Our target is a Roadblock/LAMTOR2 domain-containing protein from Archaeoglobales, or possibly one domain of it. The site is a hydrophobic patch spread over helix and strand, with charged residues around its rim.

Here is the target: MLSRIYQILSILDDPSLIFIGVFRIDGDPILVRCKDKIILLKIVDWLDGHIKASLDMIVAEELGEIGTKFKDLFVRLVPLSKTLVLVMIANEEMSLYKFEMDISSLRSALS

And here is our starting design, a 64-residue minibinder: SNIILKIFLMVYAEIPDPKERREFAKRFLRVLKRRLKRHADKNPEKRRRAEREIKIVEKIIKAQ

This is the structural model for those sequences.
């Protein structure tokens, strides 16, 4: 499982993504990658306060994704399977939507 | 419930340079201490969690 999660993060290894991570749907982080360690310190406050509530909403409402803004950062949460959620953070909103074919392939491979 | 600490450890483990790892941990410790001050009088559960996280990160820094 961890090696497959590592492959997911490698496929989405793009400089336009500040933070990328795979979380269990219950909020547990499995593997994350953040290229800017200074920006990560800004992000952790948001993650601690919002990630579980956002994932609970995805489950309760059967949402296809959540998109939101936090200060000057854009956040996208995308279910990959029944148990895994992709978390993407970028400086520009459109950067979060450059990977639709990759996300579709990952969903197919995990189903 | 320790999402912040778990994420910190994952990123910390990927930093190959020991000096950079130590500096990152020191910066993270400053963030945890700022969070403790924000929560000190308003939420006892968050205060205790922040205190535990601070102790863990301090041990990591001392082990360097």
């Amino acid at each position: 499982m961890l090696s497959r999660i590592y492959q997911i993060l490698s496929i989405l290894d793009d400089p336009s993504l500040i933070f990328i991570g795979v979380f269990r749907i219950d909020g547990d982080p499995i593997l994350v990658r953040c290229k800017d360690k200074i920006i990560l310190l800004k992000i952790v406050d948001w993650l601690d306060g919002h990630i579980k509530a956002s994932l609970d909403m995805i489950v309760a409402e059967e949402l296809g994704e959540i998109g939101t803004k936090f200060k000057d950062l854009f956040v996208r949460l995308v279910p990959l399977s029944k148990t895994l959620v992709l978390v993407m953070i970028a400086n520009e909103e459109m950067s979060l939507y450059k990977f639709e074919m990759d996300i579709s392939s990952l969903r197919s491979a995990l189903s | 419930s320790n999402i912040i600490l778990k994420i910190f450890l994952m990123v910390y483990a990927e930093i190959p340079d020991p000096k950079e790892r130590r500096e990152f941990a020191k910066r993270f410790l400053r963030v945890l201490k700022r969070r403790l001050k924000r929560h000190a009088d308003k939420n006892p559960e968050k205060r205790r969690r922040a205190e535990r996280e601070i102790k863990i990160v301090e041990k990591i820094i001392k082990a360097q």

The binder's first helix lies against target F23, P29 and V32, while its second covers target L40 and L41 and reaches the acidic pair D45 and D48. All the structures and binding effects here are computed, and none is measured. Each variant is built on the best design so far, which we call the reference.

We begin with I4M, K6F, M10S and R35K, under which predicted binding is better. Position 6 trades a salt bridge with target D28 for a ring lying along target P29 through V32, a stretch that the shrunken position 10 largely vacates. M4 keeps the old contacts with target V44 and D48, and K35 pairs with D48 alone. The ring may cover that stretch better, though no edit is isolated. All four carry forward as the reference.

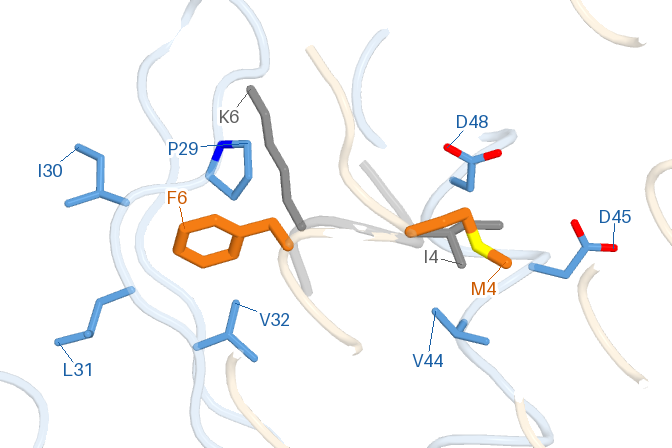
K6F and I4M near target P29 through V32, V44 and D48, with old side chains gray, new ones orange and target residues blue. These views use one predicted model apiece and draw its polar contacts as dashes; the discussion ignores those that don't recur across predictions.

After F24L and F28Y, modelled binding deteriorates sharply. The two phenylalanines together cover target K37, L40, L41 and V44, whereas their replacements reach only L41. Leucine is probably too small, and tyrosine's hydroxyl may sit poorly on this greasy surface.

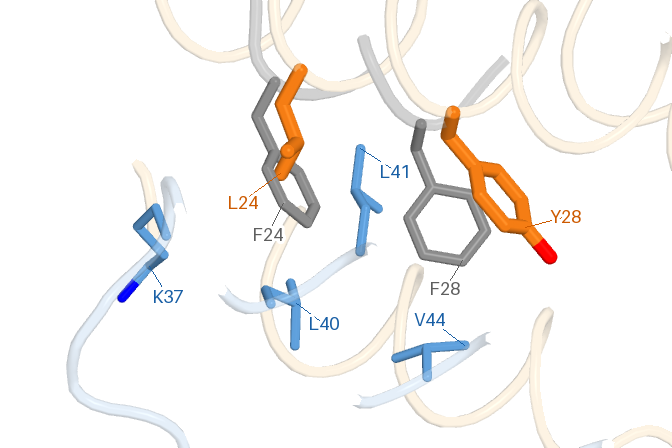
F24L and F28Y beside target K37, L40, L41 and V44.

Introduced together, S1D, I3K, I7P and R38K severely impair predicted binding. Binder I3 normally rests on target F23, P29 and I51, and I7 on target F19, V32, L40 and V44. The variant has no reliable placement, plausibly because a charge and a helix-breaking proline now occupy those hydrophobic positions.

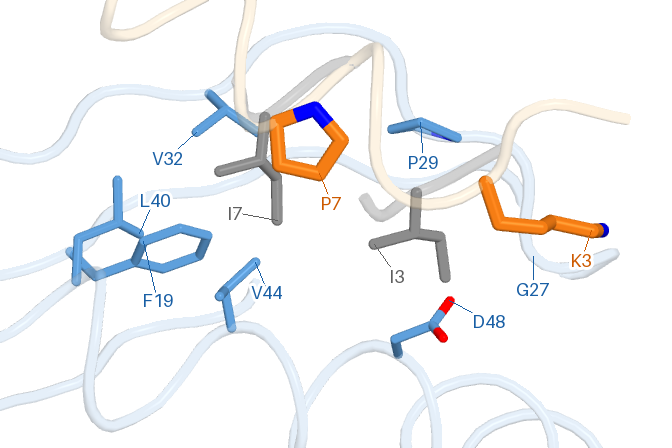
I3K and I7P, overlaid on the reference pose, near target F19, P29, V32 and V44.

Next to the reference, the variant with I3V, S10F, E20D and F24K is predicted to bind far worse. Its position on the target is uncertain. Lysine removes the ring covering target L40 and L41, and a bulky F10 might crowd binder F6, but we cannot separate these effects.

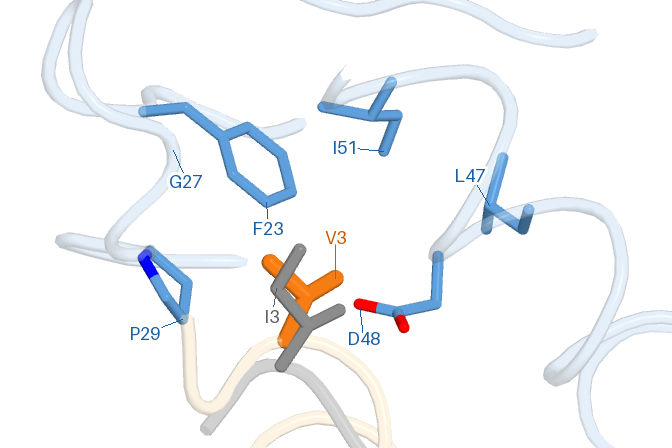
I3V among target F23, P29, D48 and I51.

Under F6M, R27M and F28Y, computed binding is much worse. M6 touches target D28 and P29 but leaves I30 through V32, and Y28 again loses target V44. M27 still meets target L41, so the two ring edits are the likelier causes.

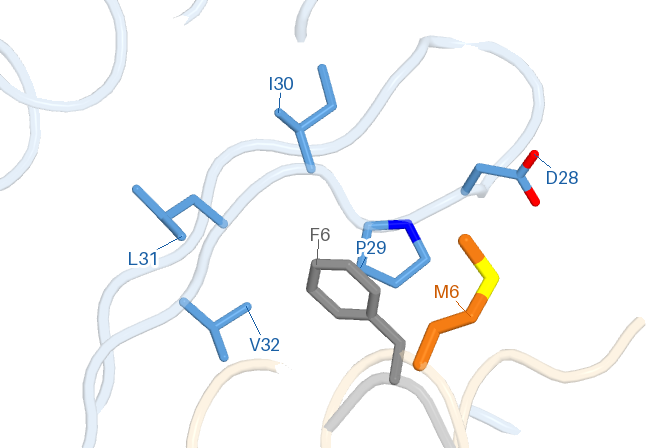
F6M along target D28 through V32.

Expected binding after M4Q, I7E, V11I and E20A falls steeply, and no dependable arrangement emerges. I7E is the natural suspect, since it would bury a carboxylate where isoleucine nestles among target F19, V32, L40 and V44.

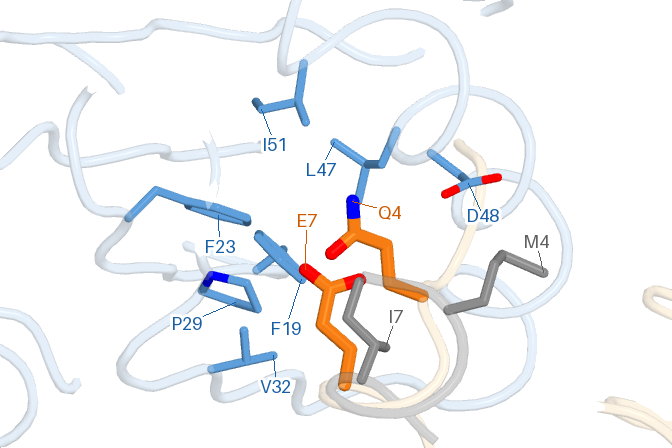
I7E and M4Q, overlaid on the reference pose, near target F19, F23, V32 and D48.

When introduced, I15E and E20Q leave predicted binding about the same. Q20 lets go of target K37, while E15, in the binder's loop, takes over the salt bridge. One pairing may simply replace the other, and we keep the reference.

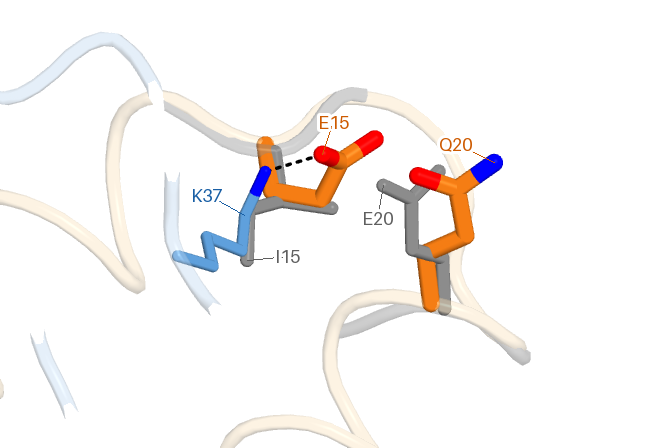
I15E and E20Q around target K37.

Compared with the reference, the E20S and K35R variant is modelled to bind about equally well. S20 drops the bridge to target K37, and R35 pairs with target D45 as well as D48. Either these changes cancel or neither matters much, and neither is kept.

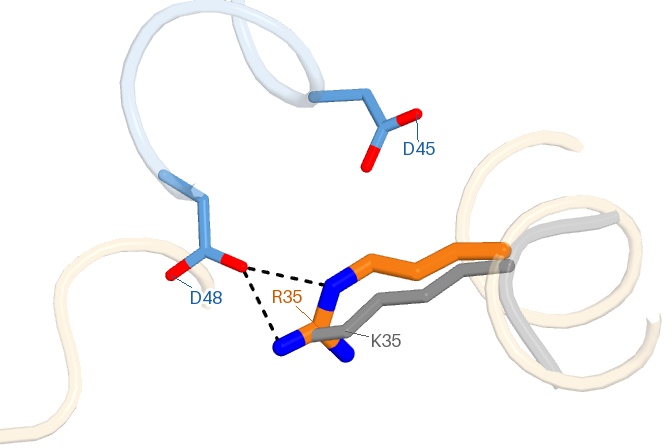
K35R opposite target D45 and D48.

With S1L, F6W and F28Y, predicted binding is far worse. The binder finds no convincing position, so we have no new contacts to read. Tryptophan may be too large for the place F6 occupies along target P29 through V32, and F28Y is already under suspicion.

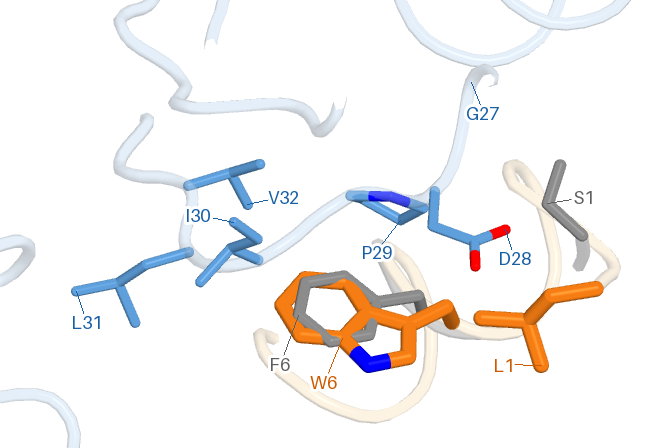
F6W and S1L beside target G27 through V32.

After M4P, S10N and K35L, computed binding deteriorates greatly. P4 keeps target V44 but loses D48, and N10 only grazes target V32, as serine does. L35 sets a hydrocarbon against target D45 and D48. Losing the lysine's salt bridge probably hurts, and proline may also distort the first helix.

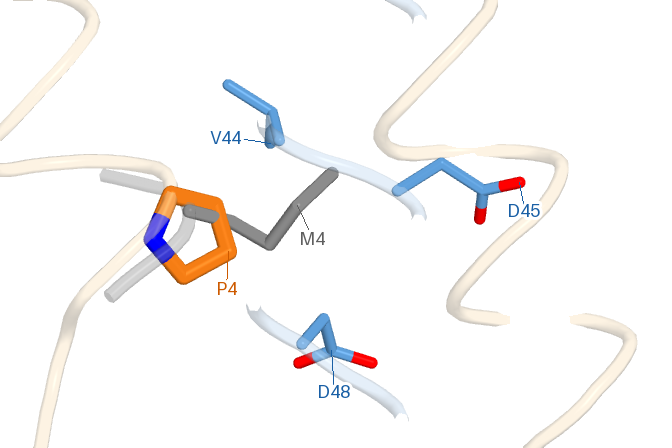
M4P near target V44, D45 and D48.

Introducing I3K and F6L strongly impairs modelled binding. K3 retains target P29 but gives up F23, D48 and I51, and L6 makes no lasting contact. This end of the first helix apparently needs both a nonpolar residue at 3 and the reach of a ring at 6.

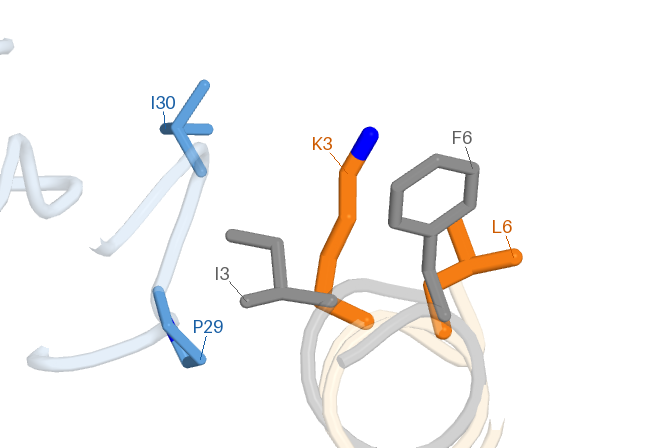
I3K and F6L near target P29 and I30, with the reference overlaid on the variant's pose.

Against the reference, the S1D and F24I variant is expected to bind much worse. I24 holds target K37 and L41 but misses L40, as leucine did. At the binder's tip, D1 merely brushes target D28, where like charges may repel.

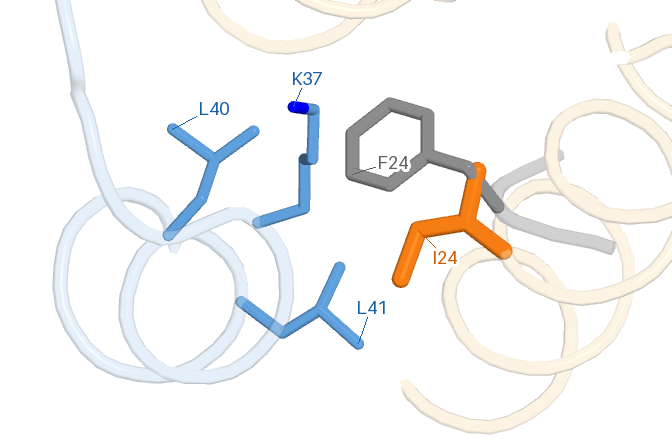
F24I facing target K37, L40 and L41.

Under I15M, E20L and R38S, predicted binding is worse. M15 stays against target K37, but L20 leaves it, and S38 loses the salt bridge to target D45. Earlier variants give up E20 without evident cost, which points, tentatively, to R38.

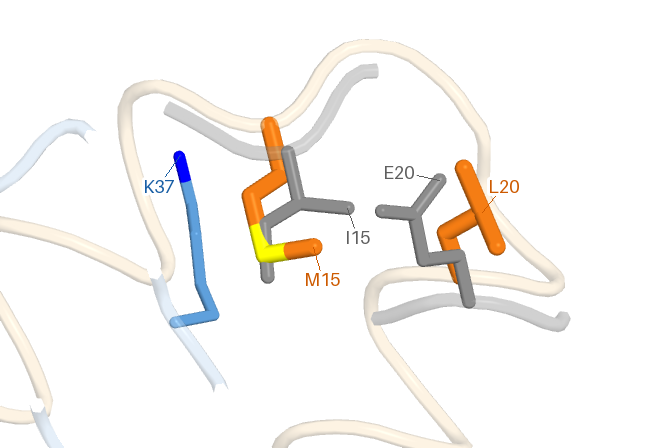
I15M and E20L next to target K37.

Modelled binding after R27E and F28H drops a long way. Both positions still touch target L41, and H28 still reaches target V44, so their contacts alone don't explain it. Perhaps an acid and a polar ring make poor partners for those nonpolar side chains.

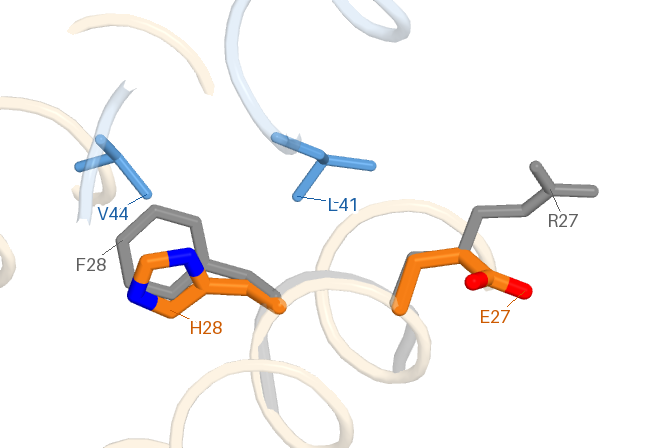
F28H and R27E over target L41 and V44.

Put into the binder together, S1D, I15L and F24Y greatly weaken predicted binding. Y24 gains a hydrogen bond to the backbone of target K37 but loses L40, a loss now shared by leucine, isoleucine and tyrosine here. L15 keeps its contact, while D1 again hardly meets target D28 and may share the blame.

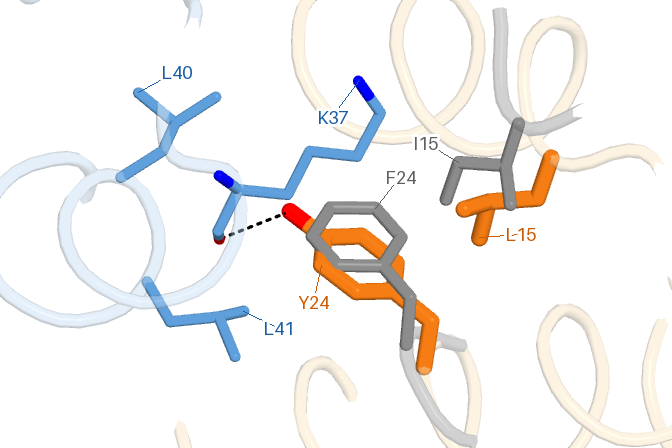
F24Y and I15L beside target K37, L40 and L41.

Next to the reference, the M4I, F28W and V31M variant is computed to bind worse. I4 keeps the same partners, W28 adds target L40 and M31 adds target V44, yet binder F24 loses target L41. The larger side chains may be crowding a useful neighbour.

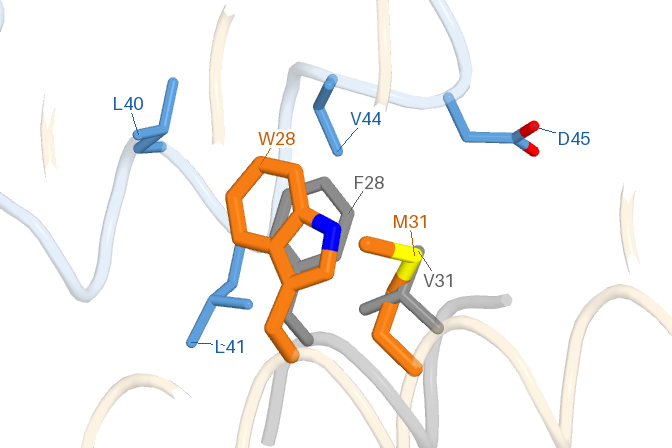
F28W and V31M against target L40, L41, V44 and D45.

Under R47A and R49S, predicted binding is better. Both lie in the binder's third helix, with no stable target contact before or after. Elsewhere, M4 gains target D45, while I3 loses target F23 and I51, which offers no clear explanation. The effect may be indirect, and this variant becomes the reference.

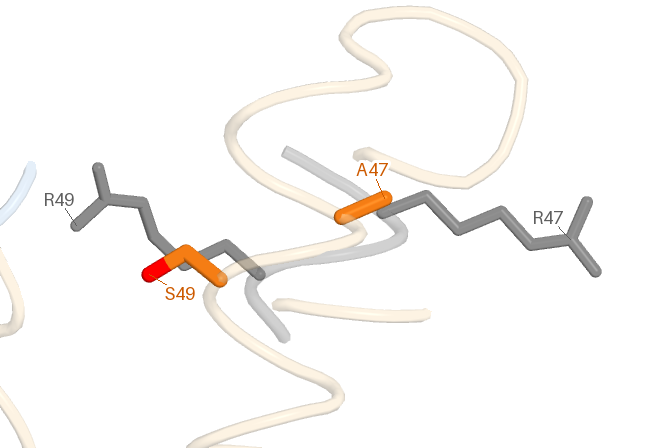
R49S and R47A, with no target residue near enough to draw.

After I7M, S10G, I15V and K35E, expected binding deteriorates heavily, and the binder cannot be placed with confidence. E35 would face target D48 with a like charge, glycine may loosen the first helix, and methionine may fit the hydrophobic seat of I7 less well.

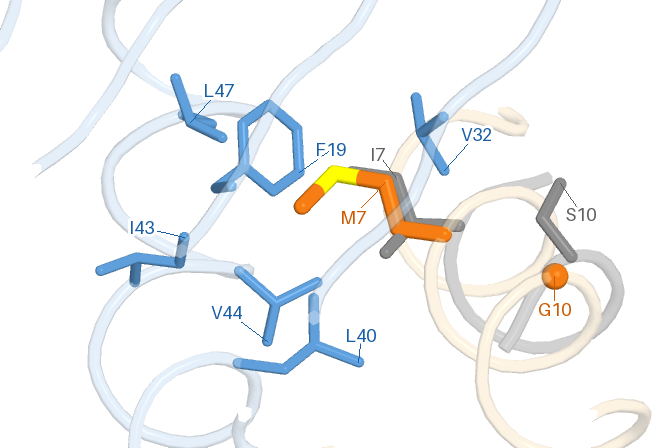
I7M and S10G near target F19, V32, L40 and V44.

When introduced, R27A, H39I and N43D improve predicted binding. A27 touches target L41 just as arginine does, and binder positions 39 and 43 have no steady partner on the target either way. The contacts leave this gain unexplained, although trimming the binder's abundant positive charge might help. All three edits are kept.

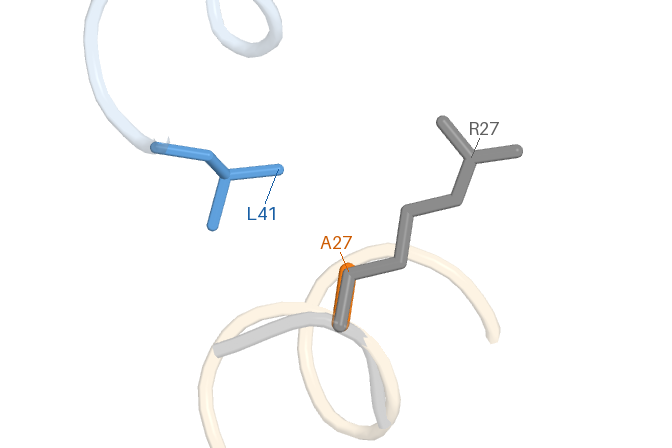
R27A beside target L41.

That gives us the best design overall, carrying I4M, K6F, M10S, R27A, R35K, H39I, N43D, R47A and R49S. It is predicted to bind far better than the start, through a confidently modelled interface.

Its sequence is: SNIMLFIFLSVYAEIPDPKERREFAKAFLRVLKRKLKRIADKDPEKARSAEREIKIVEKIIKAQ

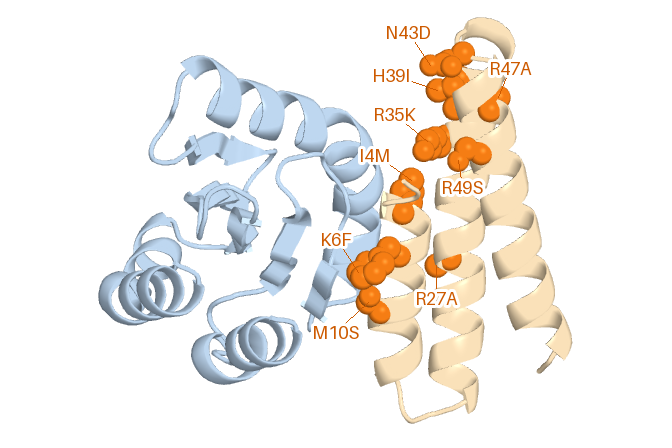
The final complex, with the target pale blue, the binder pale orange and side chains changed from the start as orange spheres.

So what does this target want? Our edits come in groups, so lessons about single positions are inferences. On the binder's first helix, the predictions favor isoleucine at 3 and 7, with I7 seated among target F19, V32, L40 and V44, and phenylalanine at 6 along target P29 through V32. M4 and V11 extend that nonpolar face, alongside a small serine at 10.

On the second helix, they favor phenylalanine at both 24 and 28, covering target L40, L41 and V44 with support from binder V31. Every variant that replaces either ring fares worse, whether the newcomer is smaller, larger or more polar. At the rim, they favor lysine or arginine at 35 and arginine at 38, facing target D48 and D45. The bridge from binder E20 to target K37 looks negotiable, and shedding arginines that form no salt bridge with the target accompanies predicted gains.

What the predictions disfavor is charge or proline in the hydrophobic face, an acid opposite the target's aspartates, and extra bulk where a phenylalanine already fits.